# Side-chain changes in a nanobody against an Actinoallomurus globin domain

The target is a globin domain-containing protein from Actinoallomurus.

Target sequence: MDAQRLKDNFAQVADHGMEVADYFYADLFQGNPGYRSLFPASMARQQKVLLEALAQIVAWVDNTEELVPYLQQLGRRHQGFGITAEHYAEVGGSLIATLRYFSGDSWSPELEKDWAAAYGVVSEVMLTAGSEG

Starting nanobody, numbered sequentially along the chain: QVQLVESGGGLVQAGGSLRLSCAASGATSSLVLVTWFRQAPGKEREFVAAVNLRGGITTYLPSVKGRFTISRDNAKNTVYLQMSSLKPEDTAVYYCGGDSPSGGIGRPEPEYWGQGTQVTVSS

The two are predicted to dock like this:
């Protein structure tokens, strides 16, 4: 996994602003209509929270001393909301689809593999922390 | 707007027990998750336990699992943290946090905070 490649790609994608979160939730809810009930009628706050969380995780993707405790706290809170391994898998699929869409010609099999690997580690840390409590 | 007020803290000997209360008021129908955090001097605030007010799912910090029990009384809009087998390392200010359905997803900290209640465990 190439941390700098992930950071560079996320910076490019993030230049699209709130459109990124719009696309992500549209893809997630199209594939999982039942997930809509986990969120309030207005999505503006949740979209901002998503982008902030992604930015923080990417900023620390090569800093496990900061990243792991952050993810463990997220995972414990997600468990309280009833978030399961299946939820993490579907979110991962929609996240990668979103990154691919906004990356355009800069998307590659190597970049997809790096994002999938990073998400696998992130979701495993969060899921493990939630399941232990 | 939701208001959260903690109570039940105090001084207790190691091995002892305390029950903390988190009383919610205001727009309490919007709350779905109540979380206890604690902060020891010189340390960052840490998750202790959470309860989902709709489904009853509970989650615990591993170091307190089996010693602490989070529970709720929805009729009184109150969440409890029963602490037993207390250790000096449990000494901290304990905070109650609350979240609406999506307020906490993606964030490590809750939307609403109480003022905290001190728990001191002496050896």
């Amino acid at each position: 996994m190439d941390a700098q490649r992930l950071k560079d790609n996320f910076a490019q994608v993030a230049d699209h602003g709130m459109e990124v979160a719009d696309y992500f939730y549209a893809d997630l809810f199209q594939g999982n209509p039942g997930y809509r009930s986990l969120f309030p009628a207005s999505m503006a706050r949740q979209q901002k929270v998503l982008l902030e969380a992604l930015a923080q995780i990417v900023a620390w993707v090569d800093n496990t001393e900061e990243l792991v405790p952050y993810l463990q706290q997220l995972g414990r809170r997600h468990q309280g909301f009833g978030i399961t391994a299946e939820h993490y898998a579907e979110v991962g699929g929609s996240l990668i689809a979103t990154l691919r869409y906004f990356s355009g010609d800069s998307w590659s099999p190597e970049l997809e593999k790096d994002w999938a690997a990073a998400y696998g580690v992130v979701s495993e840390v969060m899921l493990t922390a939630g399941s232990e409590g | 707007q939701v208001q959260l007020v903690e109570s039940g803290g105090g001084l207790v000997q190691a091995g002892g027990s305390l029950r903390l209360s988190c009383a919610a008021s205001g727009a309490t129908s919007s709350l779905v998750l109540v979380t206890w955090f604690r902060q020891a001097p010189g340390k960052e605030r840490e998750f202790v336990a959470a309860v989902n007010l709709r489904g009853g799912i509970t989650t615990y910090l591993p170091s307190v699992k089996g010693r602490f029990t989070i529970s709720r009384d929805n009729a009184k809009n109150t969440v409890y943290l029963q602490m037993s087998s207390l250790k000096p390392e449990d000494t901290a200010v304990y905070y109650c946090g609350g979240d609406s359905p999506s307020g906490g997803i993606g964030r490590p900290e809750p939307e609403y905070w109480g003022q905290g209640t001190q728990v001191t465990v002496s050896s």

All structures and binding outcomes here are computed predictions, untested by experiment.

## Ile57Thr

The binder's Ile57, in CDR2, only grazes the target's Gln79 and Gly82. Swapping in threonine is predicted to leave binding about as strong, so the starting design remains the current lead.

Thr57 still brushes Gln79, and the binder's Tyr60 stops packing against the target's Gly133. Position 57 probably buries too little surface for this smaller, more polar side chain to matter.

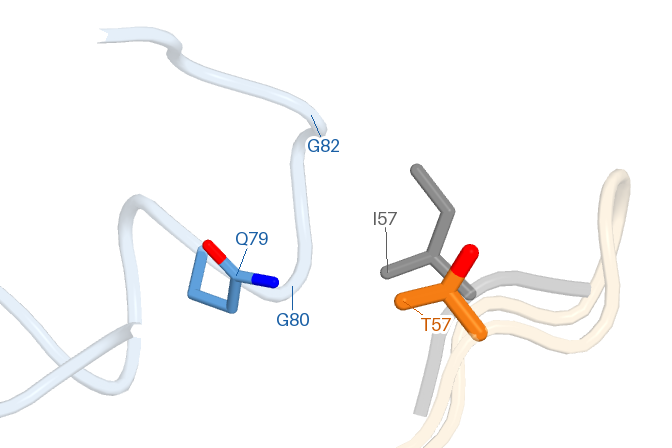
Ile57Thr beside the target's Gln79, Gly80 and Gly82, with the old side chain gray, the new one orange and target residues blue. These views use one predicted model apiece and draw its polar contacts as dashes; the text counts only contacts that most of the models share.

## Asn52Met

Asn52, also in CDR2, hydrogen bonds to the backbone of the target's Gly80. Against the current lead, the methionine mutant loses on predicted affinity and is set aside.

The mutant has no reliable modeled pose, so its contacts are unknown. Methionine cannot reproduce the hydrogen bonding of an amide, and losing that link is a likely cause.

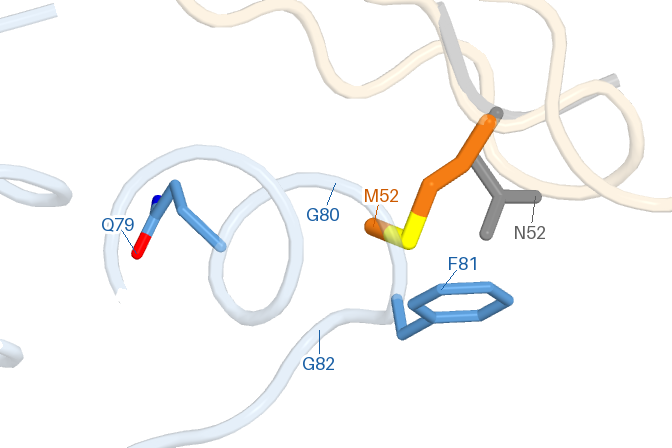
Asn52Met, overlaid on the earlier design's pose, near target residues Gln79 to Gly82.

## Ser102Arg

In CDR3, Ser102 rests against the target's Pro40. Changing it to arginine is expected to loosen the binder's grip, and serine stays.

Again the pose is uncertain. A long, charged side chain may be awkward in this version of the loop, but there are no contacts to confirm that.

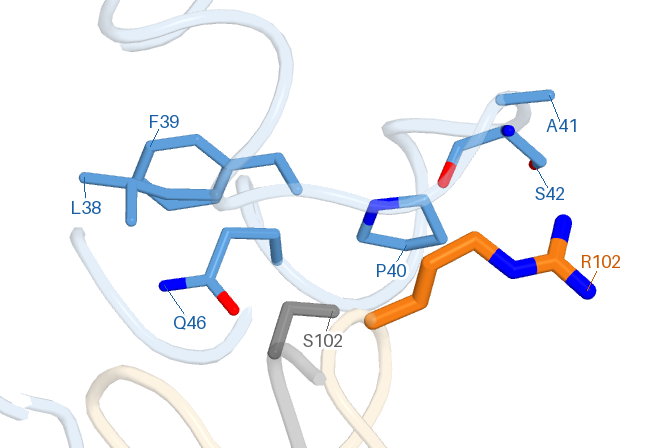
Ser102Arg, overlaid on the earlier design's pose, near the target's Leu38, Phe39, Pro40 and Gln46.

## Thr59Leu

Thr59, in CDR2, lies against the target's Arg76, Gln79 and C-terminal Gly133. The leucine mutant is predicted to associate more strongly and becomes the current lead.

Leu59 keeps Arg76 and Gln79 but leaves Gly133. The binder's Tyr60 also loses its packing and backbone hydrogen bond with Gly133. Arginine and glutamine have nonpolar stems beneath their polar tips, and leucine plausibly covers these well enough to outweigh contacts with a chain end that may be mobile.

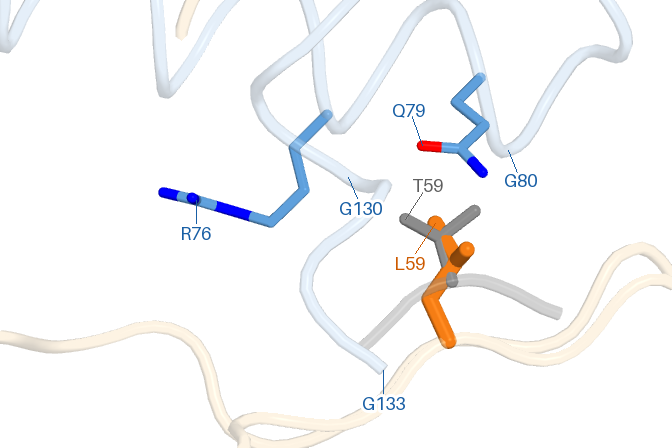
Thr59Leu among the target's Arg76, Gln79, Gly80 and Gly133.

## Glu109Arg

The backbone of Glu109, in CDR3, hydrogen bonds to the target's Arg77. Swapping in arginine gives a much weaker predicted binder, and the change is dropped.

No dependable pose emerges. Although the original bond uses the backbone, the side chain's charge may still matter: an acid suits the neighborhood of Arg77, whereas another arginine could repel it.

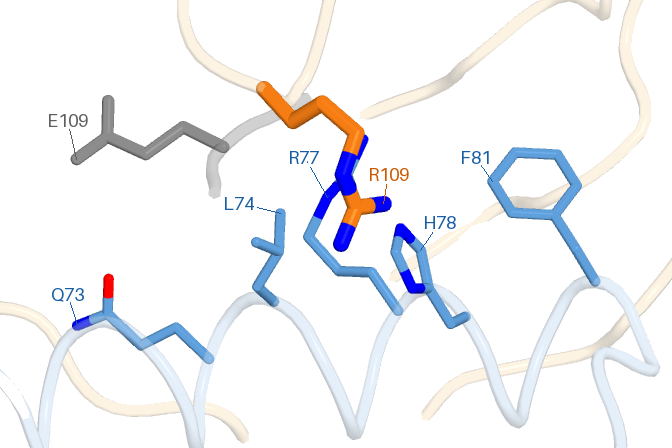
Glu109Arg, overlaid on the earlier design's pose, near the target's Gln73, Arg77, His78 and Phe81.

## Gly106Asp

Gly106, in CDR3, makes a backbone hydrogen bond to the target's His78. The aspartate mutant wins on predicted affinity by a wide margin and takes over as the current lead.

Asp106 hydrogen bonds to the target's Gln46 and His78 and packs against Val49 and Leu50. Next door, the binder's Ile105 gains a backbone bond to His78 and packing with Ile83. Aspartate seems to fill a space that glycine leaves empty while satisfying the polar groups there.

This apparently outweighs several costs. The binder's Gly104 and Glu109 lose backbone bonds to Arg77, its Pro108 leaves the target's Tyr70, and its Arg107 comes close to the like charge of Arg77.

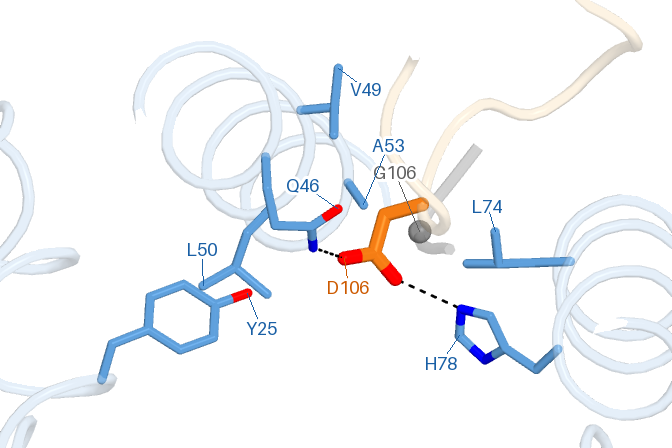
Gly106Asp among the target's Tyr25, Gln46, Val49, Leu50 and His78.

## Leu59Thr

In the current lead, the binder's Leu59 packs against the target's Gln79. Restoring threonine loosens the modeled grip, so leucine is kept.

Thr59 touches the target's Gly133 in place of Gln79. This agrees with the earlier comparison and suggests that leucine's advantage persists with the altered CDR3.

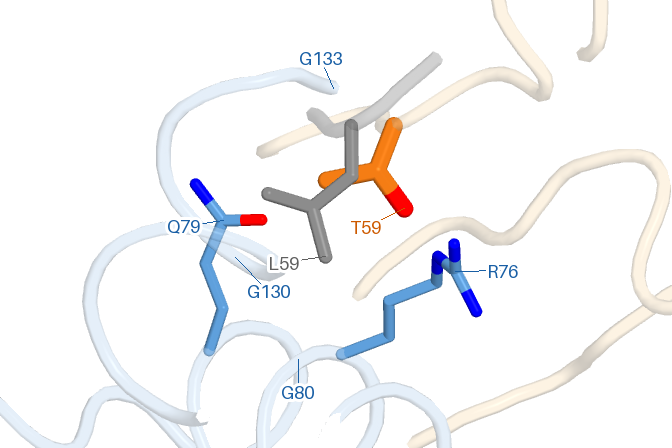
Leu59Thr near the target's Arg76, Gln79 and Gly133.

## Ser102Arg with Asp106 present

The binder's Ser102 now makes only glancing contact with the target's Pro40 and Arg45. The arginine mutant is predicted to associate about as well as the current lead, which stays unchanged.

Arg102 packs against Pro40 without finding a hydrogen-bond or charge partner. The same change was unfavorable before Leu59 and Asp106 were introduced, so its effect appears to depend on the surrounding design.

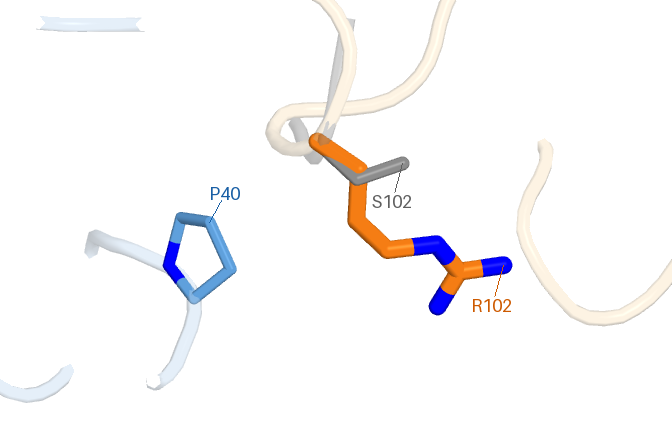
Ser102Arg beside the target's Pro40.

## Leu33Met

Leu33, in CDR1, packs against the target's Gly80 and Phe81. Swapping in methionine is expected to leave a weaker binder, so leucine stays.

Met33 keeps Gly80 and reaches the target's Arg77, but loses Phe81. Both side chains are hydrophobic, so shape is the likely difference: branched leucine seems to fit the aromatic ring better than a flexible, linear chain does.

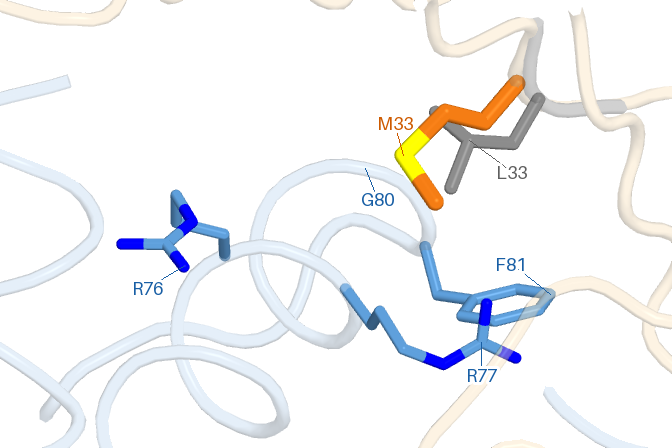
Leu33Met near the target's Arg76, Arg77, Gly80 and Phe81.

## Asp106Gln

The binder's Asp106 bonds to the target's Gln46 and His78 and packs against Val49 and Leu50. Against the current lead, the glutamine mutant loses heavily on predicted affinity and is discarded.

Gln106 retains the packing and the Gln46 bond, but bonds to the target's Tyr25 instead of His78. The binder's Ile105 loses contact with Phe39, and its Pro108 trades a backbone bond to Gln73 for packing. Relief of the Arg107–Arg77 charge proximity does not compensate. Glutamine is both longer and neutral, and either difference could contribute.

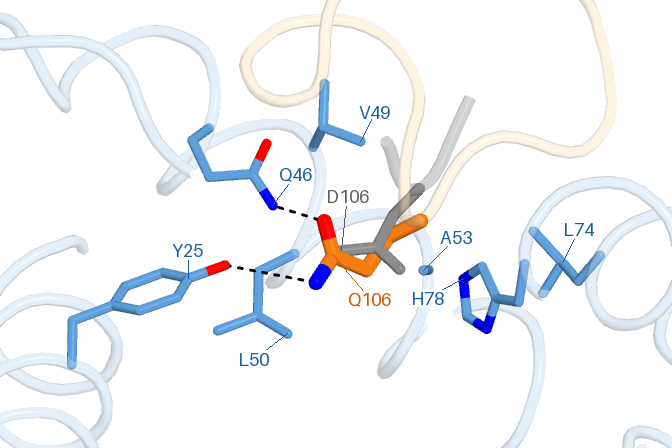
Asp106Gln among the target's Tyr25, Gln46, Val49, Leu50 and His78.

## Pro101Leu

Pro101, in CDR3, sits just at the edge of contact with the target's Leu38, Pro40 and Phe81. Changing it to leucine tightens the predicted grip, and this mutant becomes the current lead.

Leu101 packs against all three residues. They form a nonpolar patch, which leucine probably covers by extending farther from the backbone than proline's ring can.

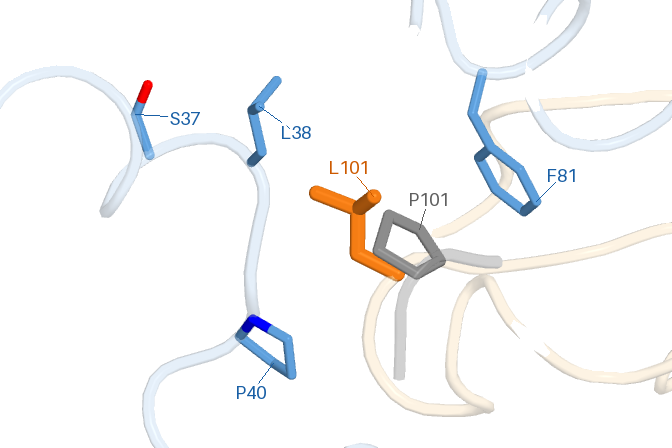
Pro101Leu near the target's Ser37, Leu38, Pro40 and Phe81.

## Gly104Thr

Gly104, in CDR3, lightly brushes the target's Gln46 and Val49. The threonine mutant is predicted to associate far more weakly, and glycine is retained.

Thr104 gains a backbone hydrogen bond to the target's Arg77, the binder's Pro108 gains packing with Gln73, and its Arg107 is no longer close in charge to Arg77. However, the binder's Asp106 loses contact with Val49. These shifts hardly explain so large a penalty. The loop may need a backbone shape that glycine adopts easily and a β-branched residue resists.

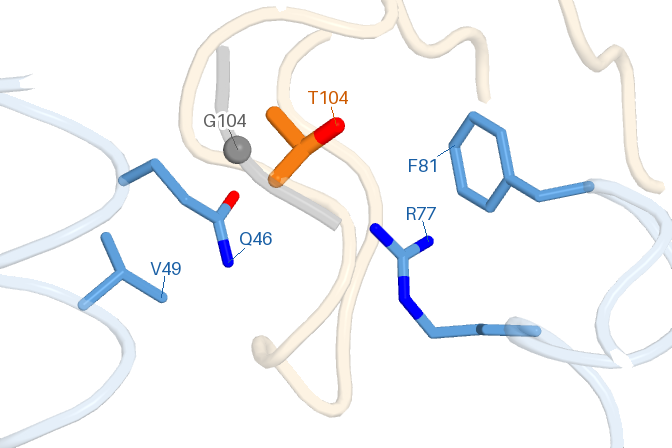
Gly104Thr near the target's Gln46, Val49, Arg77 and Phe81.

## Ile105Leu

Ile105, in CDR3, packs against the target's Phe39, Phe81 and Ile83, while its backbone bonds to Gln46 and His78. Swapping in leucine leaves a binder of about equal predicted strength, and the current lead keeps isoleucine.

Leu105 preserves all these contacts, and the binder's framework Lys65 picks up a bond to the backbone of the target's Gly133. This hydrophobic pocket seems to accept either branching pattern.

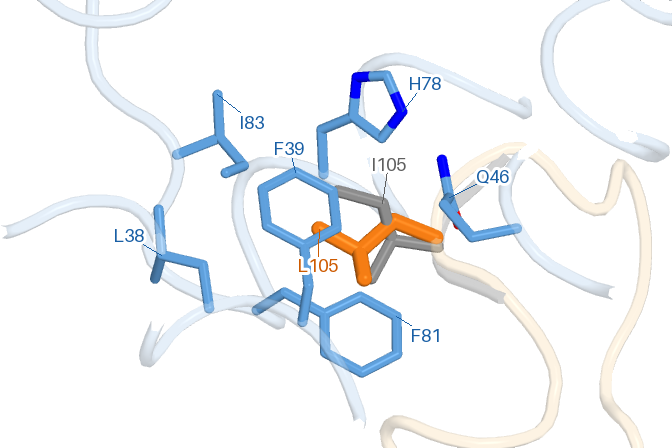
Ile105Leu among the target's Phe39, Gln46, His78, Phe81 and Ile83.

## Asp106Glu

Glutamate keeps the charge of the binder's Asp106 but adds a methylene to the side chain that bridges the target's Gln46 and His78. This mutant loses to the current lead on predicted affinity, so aspartate stays.

Glu106 bonds to Gln46 and packs against Val49, Leu50, Ala53 and His78, but it makes no hydrogen bond to His78. The binder's Arg107 also loses its packing with Val49. Both longer side chains miss the His78 bond, which points to length as important. The milder penalty for glutamate than for glutamine suggests that charge helps too, although they were tried on different leads.

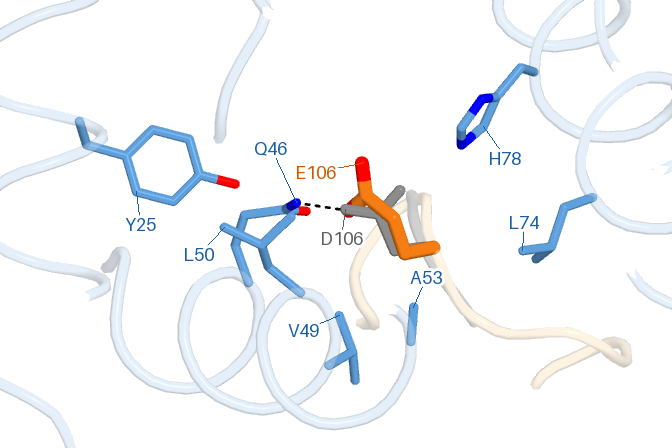
Asp106Glu among the target's Gln46, Val49, Leu50, Ala53 and His78.

## Leu59Thr with Leu101 present

The binder's Leu59 still rests on the target's Gln79. Changing it back to threonine is computed to loosen the grip, and leucine remains.

This time Thr59 touches both Gln79 and Gly133. Merely reaching Gln79 therefore seems insufficient, and leucine's larger nonpolar surface is the likelier source of its advantage.

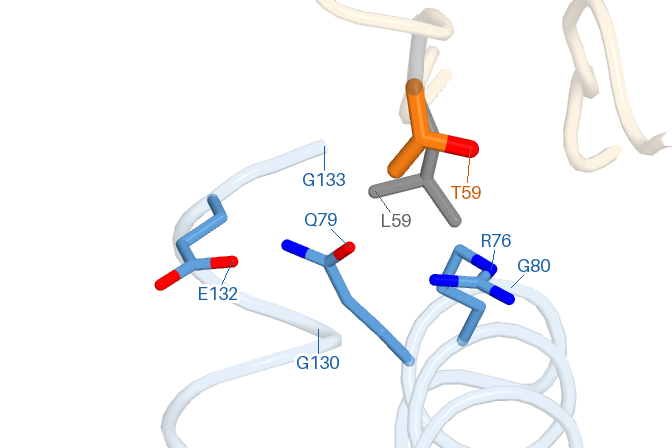
Leu59Thr near the target's Arg76, Gln79, Glu132 and Gly133.

## Asn52Thr

The binder's Asn52 continues to hydrogen bond to the backbone of the target's Gly80. The threonine mutant is predicted to associate much more weakly and is not carried forward.

As with methionine, no trustworthy pose is obtained. Threonine can form hydrogen bonds, but its hydroxyl sits closer to the backbone and may fall short of Gly80. Together, the two replacements suggest a need for asparagine's particular reach and geometry.

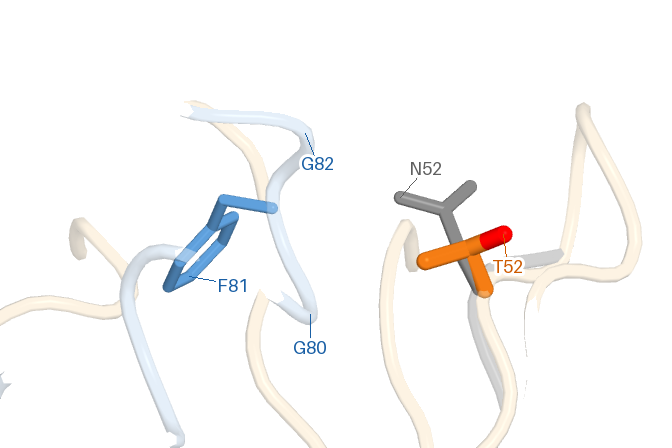
Asn52Thr, overlaid on the earlier design's pose, near the target's Gly80, Phe81 and Gly82.

## The resulting design

The best design overall carries Thr59Leu, Pro101Leu and Gly106Asp. It is predicted to bind far better than the starting nanobody, and its interface is modeled with confidence.

Final sequence: QVQLVESGGGLVQAGGSLRLSCAASGATSSLVLVTWFRQAPGKEREFVAAVNLRGGITLYLPSVKGRFTISRDNAKNTVYLQMSSLKPEDTAVYYCGGDSLSGGIDRPEPEYWGQGTQVTVSS

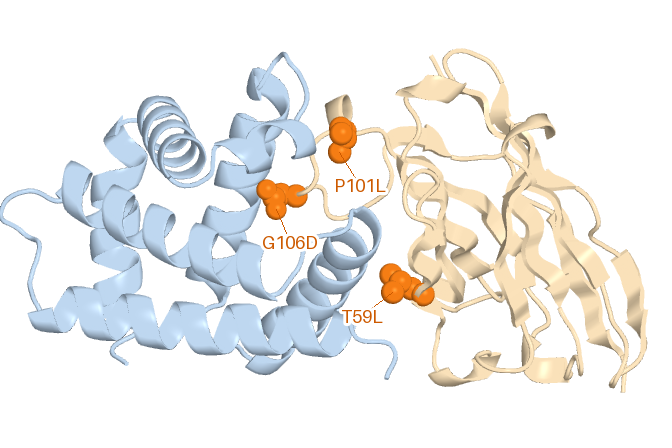
The whole final complex, with the target pale blue, the binder pale orange and the side chains that differ from the start shown as orange spheres.

## What this target wants from a binder

The predictions favor a short acidic side chain at binder position 106, bonding to the target's Gln46 and His78 while resting against Val49 and Leu50. Aspartate here brings the largest single gain.

They also favor branched hydrophobic residues around the target's Phe81: leucine at binder position 33, leucine at 101 to cover Leu38 and Pro40 as well, and isoleucine or leucine at 105 to meet Phe39 and Ile83. In CDR2, the preferences are asparagine at 52 for the target's Gly80 backbone and leucine at 59 against Gln79.

The target's Arg77 forms a salt bridge with the binder's Asp99 and, in the final model, bonds to the backbones of Arg107 and Glu109. The binder's Val32, Phe47 and Pro108 add packing against Phe81, Arg76 and Tyr70, respectively. Of these binder positions, only 109 was varied.

The predictions argue against lengthening residue 106, replacing Gly104 with threonine, putting arginine at 109, using methionine at 33 or threonine at 59, and trading Asn52 for methionine or threonine. The peripheral changes at 57 and 102 offer no predicted gain.